# Nanobody replacements against a UTP23-like protein

The target is the rRNA-processing protein UTP23-like protein from Mesangiospermae: MKVKKQKRHRRAVRFYTACFGFREPFKVLCDGTFVHHLLVNKIVPADTAIANILGAQVKLFTTRCVLEELRSLGKSYTDSYNAAQILSTARCDHEQRKSAVNCLTEVIGEKNDEHFYVATQDAELRRKFHEVCYLNYLLL

The starting nanobody, numbered sequentially rather than by an antibody scheme, is: QVQLQESGGGLVQAGGSLRLSCAVSGITVSNHVFYWYRQAPGKQRELVAIIYISDNTMYADSAKGRFTISRDNTKNTVYLQMDNLKPEDTAVYYCNASRGYDDYWGQGTQVTVSS

A model of the two together, with the target as the first chain:
Amino acid sequence: MKVKKQKRHRRAVRFYTACFGFREPFKVLCDGTFVHHLLVNKIVPADTAIANILGAQVKLFTTRCVLEELRSLGKSYTDSYNAAQILSTARCDHEQRKSAVNCLTEVIGEKNDEHFYVATQDAELRRKFHEVCYLNYLLL
Amino acid sequence: QVQLQESGGGLVQAGGSLRLSCAVSGITVSNHVFYWYRQAPGKQRELVAIIYISDNTMYADSAKGRFTISRDNTKNTVYLQMDNLKPEDTAVYYCNASRGYDDYWGQGTQVTVSS
Repeated sequence: MKVKKQKRHRRAVRFYTACFGFREPFKVLCDGTFVHHLLVNKIVPADTAIANILGAQVKLFTTRCVLEELRSLGKSYTDSYNAAQILSTARCDHEQRKSAVNCLTEVIGEKNDEHFYVATQDAELRRKFHEVCYLNYLLL
Repeated sequence: QVQLQESGGGLVQAGGSLRLSCAVSGITVSNHVFYWYRQAPGKQRELVAIIYISDNTMYADSAKGRFTISRDNTKNTVYLQMDNLKPEDTAVYYCNASRGYDDYWGQGTQVTVSS
């Protein structure tokens, strides 16, 4: 992660705070790609690392559907699954397992009333969520 | 109208290879996350591979090192290259396109691996 990306994230935080009333601790909704990336690159503790990037207090979330997607990938993702499980107080009530992408979309909703930031390694997913007045965060 | 059509399945001997294709119309493959799933008779559907919009990939342990998911934006097609096939890979293989509220599935293609 580079200083240029950090400045961009902090400017976005100021923008969403001023214009949309986002407040600390910022709620960061993580998908499996993000959790896995943090572990593979030894970026721990995750909440501290993300708080430093955003310059603000954060609370990290994921969903049951994200957890099940990681579990379905197998034993090589056990550490990612455990990290997501410990870190997360995920709220979703899907009767059938949904893909992580569909689940996160539904949890955020059309207006993002909960004021979630989205953390994902998928840059194009970030673009979709940005259109509804929230910021995707991509950590390479 | 969105359609996903799998092809490339068939009967192959253990150790062989197959390339599955998921031909897509109605959406652009570069704008969705694609999944390959498989389901053997009497078993639950299981995840095989994921390709994200940014081309990051994740593989189930059963596929890692043997299978490769990819996409070709000019042909609007997603692929699953399956090498060193084993009898336990016998299943119907499904592709799925997911983005936002989109959740599109193909009809599946049968893969049978004989010992």

All structures and binding outcomes described here are computed predictions, not measurements.

## S98N

Binder S98 in CDR3, which hydrogen-bonds to target S99, becomes asparagine. The candidate is predicted to bind worse than the starting baseline. It cannot be placed reliably on the target, but the longer amide may fail to reproduce the geometry of serine's hydrogen bond.

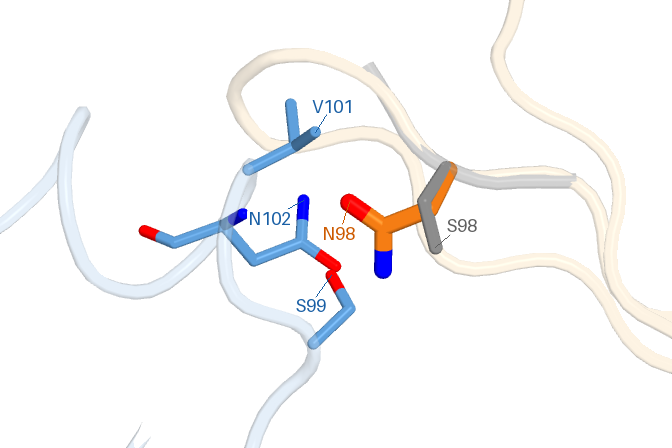
S98N is overlaid on the baseline pose, with the old side chain gray, the new one orange and target S99, V101 and N102 blue. These views use one predicted model apiece and draw its polar contacts as dashes; the text goes by what most predictions agree on, which may be fewer bonds.

## S54Y and Y101N

Tyrosine replaces CDR2 S54, whose backbone hydrogen-bonds to target D122, and asparagine replaces CDR3 Y101, which rests against target T105 and E106. Together they are expected to reduce affinity. The binding geometry is uncertain; crowding at position 54 or lost aromatic packing at 101 could each contribute.

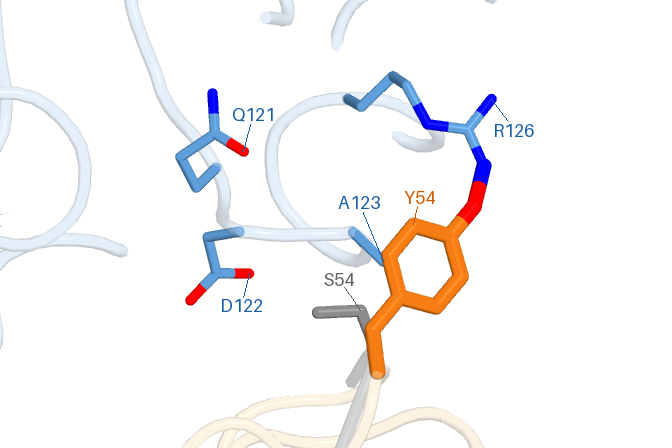
S54Y is shown with target Q121, D122, A123 and R126.

## M58D

M58 in CDR2 lies against target H36, L73 and Y77. Replacing it with aspartate is predicted to destabilize the complex. No dependable arrangement emerges, though a short, charged side chain probably suits this largely nonpolar patch poorly.

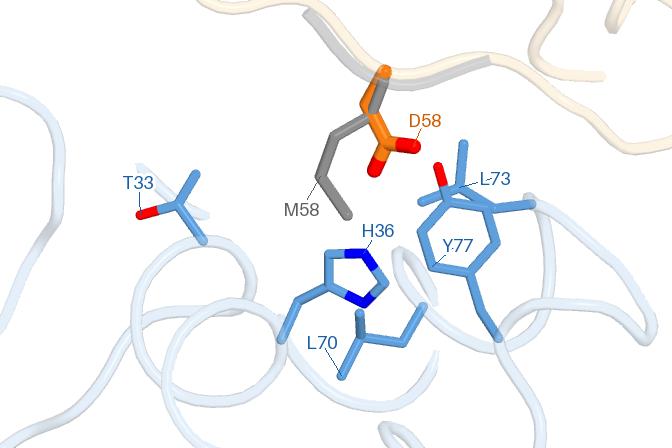
M58D is overlaid on the baseline pose near target H36, L73 and Y77.

## G100W

This candidate puts tryptophan at CDR3 G100, which only grazes target V101, N102, T105 and K128. It is predicted to bind worse. Its contacts are unresolved, but the large ring may lack room, or the loop may need glycine's flexibility.

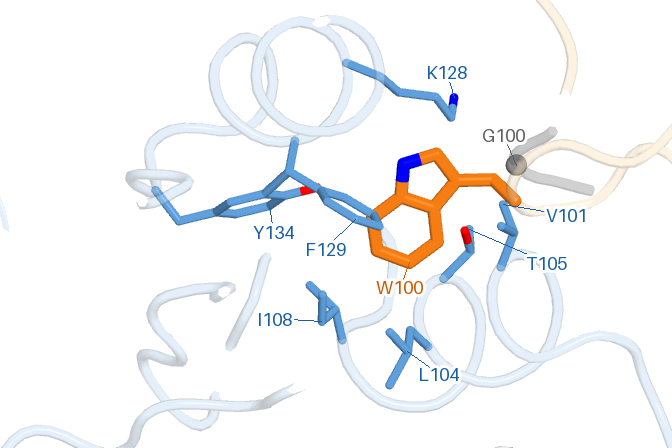
G100W is overlaid on the baseline pose near target V101, T105, K128 and F129.

## M58N and S98F

Binder M58, in contact with target H36, L73 and Y77, becomes asparagine, while binder S98, hydrogen-bonded to target S99, becomes phenylalanine. The pair is expected to reduce affinity. With no trustworthy pose, lost nonpolar packing and added bulk both remain plausible causes.

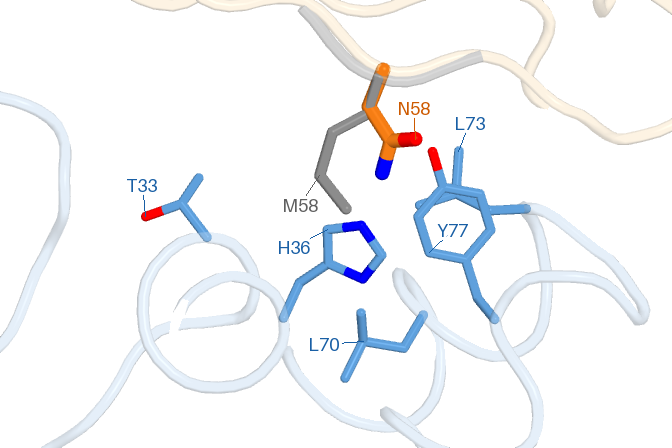
M58N is overlaid on the baseline pose near target T33, H36, L73 and Y77.

## D102E

D102 in CDR3 hydrogen-bonds through its backbone to target N102. Lengthening it to glutamate is predicted to stabilize the complex, and this candidate becomes the baseline.

The backbone bond persists, and the gains appear elsewhere: binder N31 meets target K128, binder I50 meets target L73, and binder D103 forms a salt bridge with target R97. The longer acid may therefore help indirectly, by adjusting how the nanobody sits.

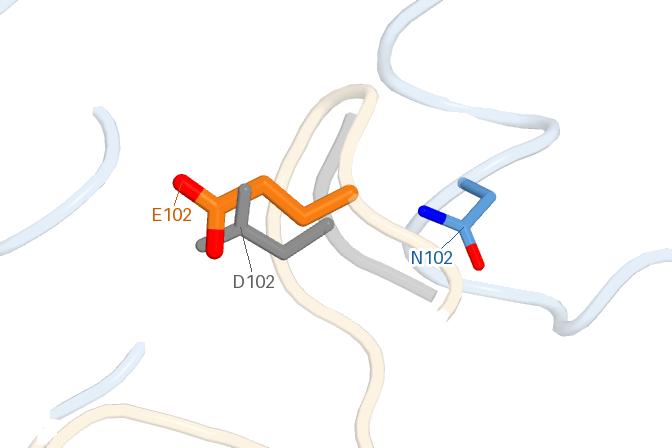
D102E is shown with target N102.

## Y52K

Lysine replaces CDR2 Y52, which contacts target T33 and D122 and, in this baseline, hydrogen-bonds to target E69. The candidate is predicted to bind far worse, and its placement is uncertain. A positive charge might seem suited to two acidic neighbors, but apparently cannot substitute for the ring's broad, rigid surface.

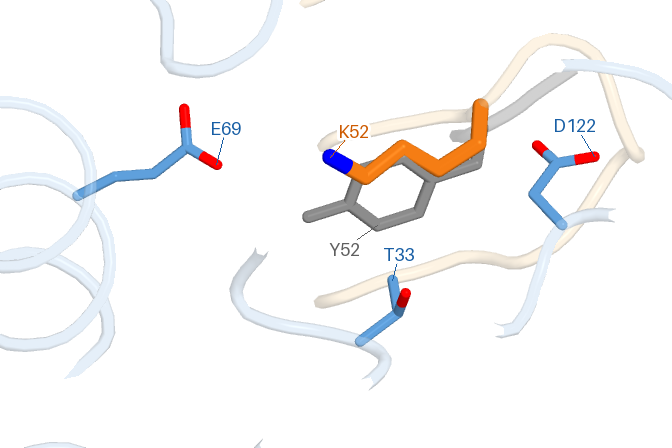
Y52K is shown with target T33, E69 and D122.

## N56I

N56 in CDR2 only brushes target Q121 in the baseline. Isoleucine here is expected to enhance affinity and is carried forward with D102E. It settles against Q121, suggesting that nonpolar contact with the glutamine is worth more than a loosely engaged amide.

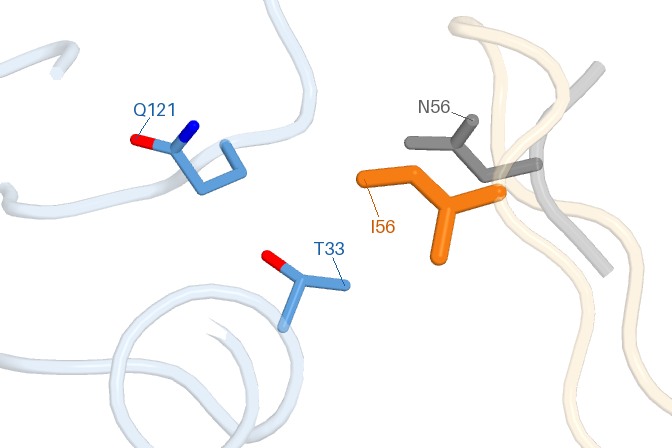
N56I is shown with target T33 and Q121.

## I56V

The new binder I56, resting on target Q121, is shortened by one carbon to valine. This replacement is predicted to destabilize the complex, so isoleucine stays. Valine keeps no consistent target contact, probably for lack of reach, and framework Y37 also loses a hydrogen bond to target R97.

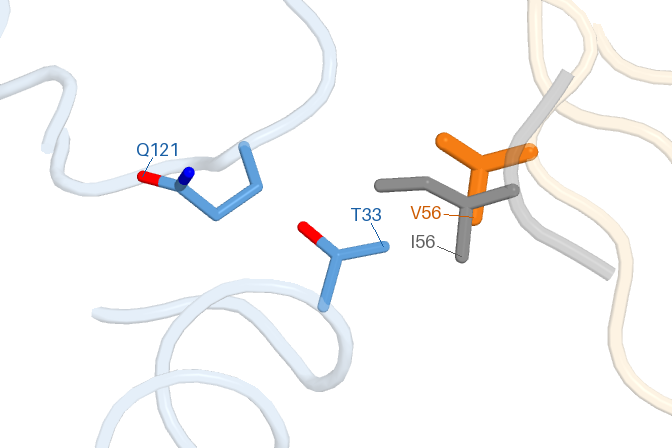
I56V is shown with target T33 and Q121.

## Y35D

Y35 in CDR1 hydrogen-bonds to target E69 and lies against both E69 and S99. Aspartate in its place is expected to reduce affinity sharply. Although the bound geometry is unclear, the replacement likely removes packing and puts a repelling negative charge near the target glutamate.

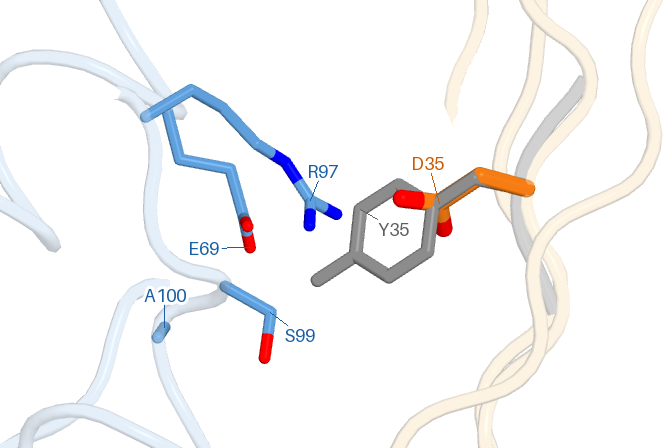
Y35D is overlaid on the baseline pose near target E69, R97 and S99.

## S98I

Isoleucine replaces binder S98, removing the hydroxyl that bonds to target S99. Predicted affinity is essentially unchanged, and the baseline keeps serine.

Isoleucine contacts target S99, V101 and N102, while target Y77 gains a backbone hydrogen bond from binder Y59 and contact with binder K64. However, binder Y37 no longer leans on target R97, and binder Y52 loses its bond to target E69. Gains and losses seem to cancel.

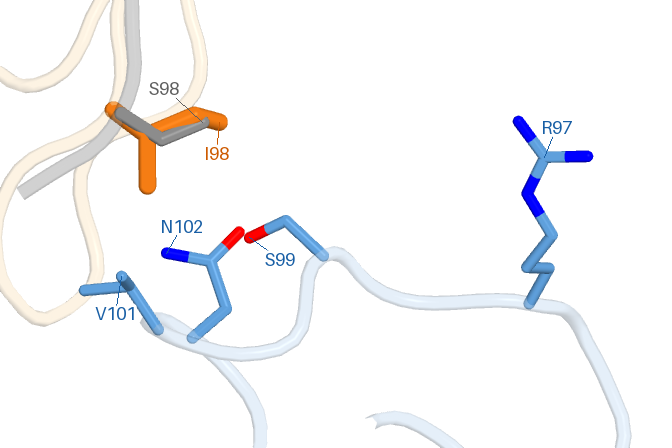
S98I is shown with target R97, S99, V101 and N102.

## Y59N

Y59 in CDR2, in marginal contact with target L73 and Y77, becomes asparagine. The candidate is predicted to bind about as well as the baseline and is not retained. Asparagine is equally peripheral, suggesting that this side chain contributes little.

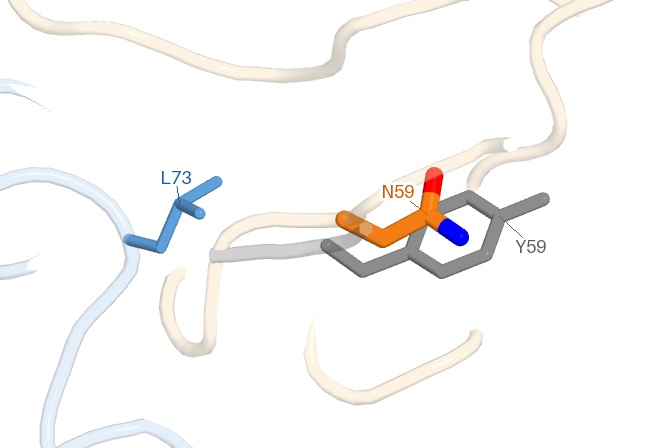
Y59N is shown with target L73.

## S98E

Binder S98, the hydrogen-bond partner of target S99, is replaced by glutamate. The change is expected to reduce affinity. The nanobody is modelled in a different orientation, with E98 touching target R23 and forming a salt bridge to it. This relocation suggests that the original site accommodates the long acid poorly.

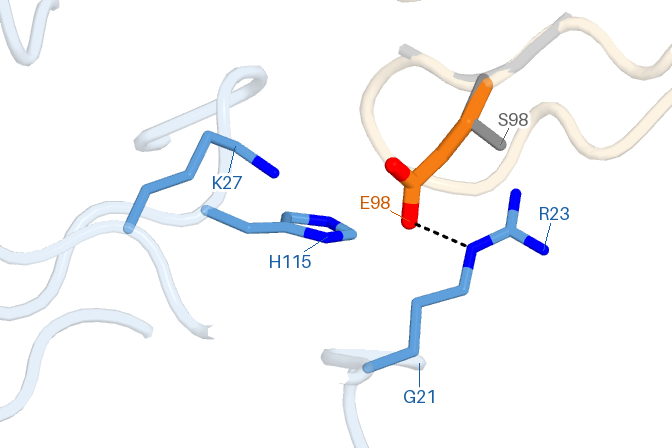
S98E is shown with target G21, R23, K27 and H115, with the baseline binder overlaid on the new pose.

## Y52S and S98F

Serine replaces binder Y52, which touches target T33 and D122 and bonds to E69, and phenylalanine replaces binder S98, which bonds to target S99. The combination is predicted to destabilize the complex greatly, and no reliable placement is found. Losing one ring and accommodating another could both be costly, but their effects cannot be separated.

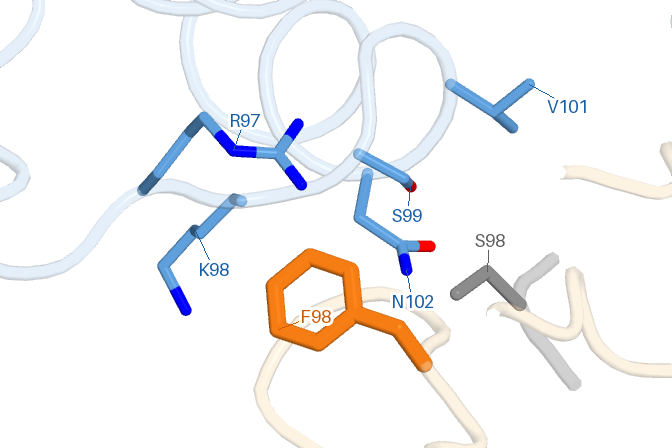
S98F is shown with target R97, S99, V101 and N102.

## I53L and R99G

I53 in CDR2, which touches target E124 and makes a backbone hydrogen bond to target D122, becomes leucine. R99 in CDR3, which merely skims target V101, N102 and K128, becomes glycine. This candidate is predicted to bind far better, and both replacements enter the baseline.

L53 keeps the earlier contacts and also reaches target L125 and K128, while the G99 backbone bonds to target N102. Binder S30, N31 and Y59 gain backbone hydrogen bonds to target R127, K128 and Y77, respectively. Leucine may fit the target helix more closely, and glycine may free the loop while removing a positive charge near target K128. Neither replacement is tested alone.

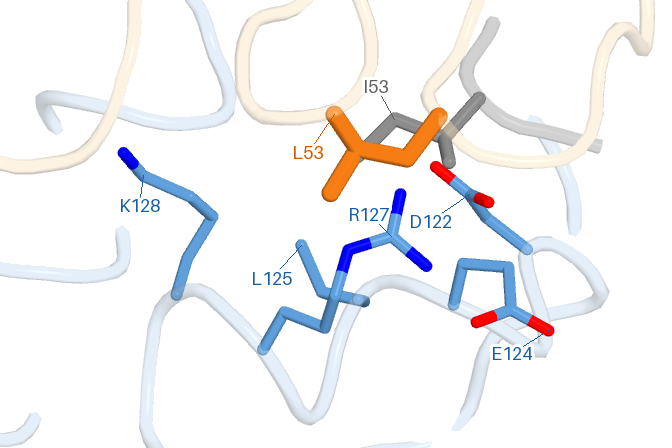
I53L is shown with target D122, E124, L125, R127 and K128.

## S98Y

Binder S98, still hydrogen-bonded to target S99, becomes tyrosine. The replacement is expected to reduce affinity greatly and is not kept. The ring lies against target S99 and N102, but binder S30 and N31 lose their bonds to target R127, and binder Y52 loses its packing against target D122. Its bulk may shift the nanobody enough to disturb distant contacts.

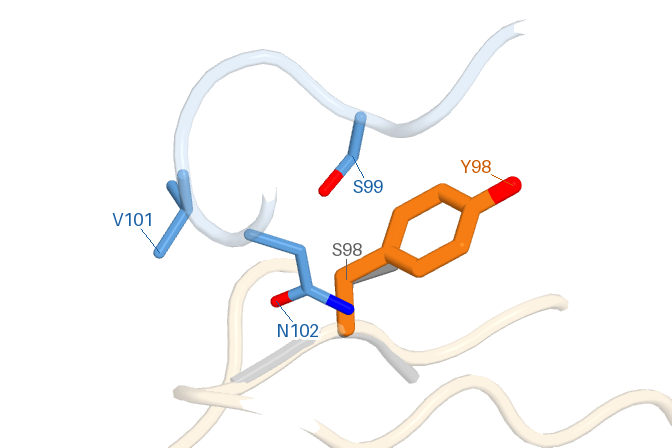
S98Y is shown with target S99, V101 and N102.

## The design with I53L, N56I, R99G and D102E

The best design carries these four replacements and is predicted to bind far better than the starting nanobody.

Its sequence is: QVQLQESGGGLVQAGGSLRLSCAVSGITVSNHVFYWYRQAPGKQRELVAIIYLSDITMYADSAKGRFTISRDNTKNTVYLQMDNLKPEDTAVYYCNASGGYEDYWGQGTQVTVSS

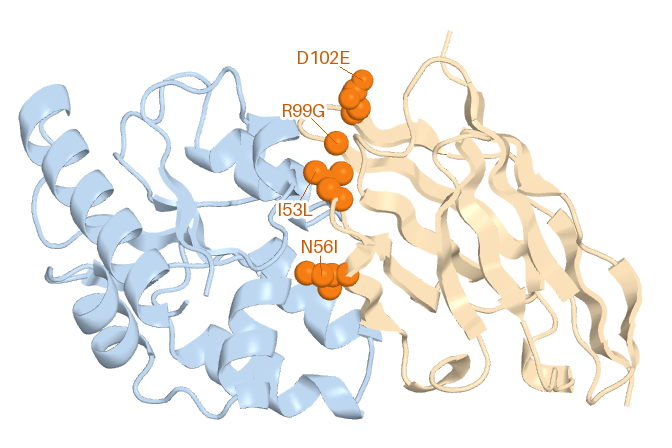
The whole final complex is shown with the target pale blue, the binder pale orange and the replaced side chains as orange spheres.

The predictions favor tyrosines at binder positions 35 and 52, facing target E69 and D122 respectively, and methionine at 58 against target H36 and L73. They also favor nonpolar side chains with enough reach in CDR2: isoleucine at 56 and, jointly with glycine at 99, leucine at 53. Framework L47, A60, D61 and K64 engage target residues 72–76, although no candidate tests them.

In CDR3, the favored pattern is serine at 98, glycines at 99 and 100 whose backbones bond to target N102, and glutamate at 102, which forms a salt bridge with target K128 in the final model. Position 98 tolerates isoleucine, but the predictions argue against asparagine, glutamate or tyrosine there. They likewise disfavor tryptophan at 100, aspartate at 35 or 58, lysine at 52 and the shorter valine at 56.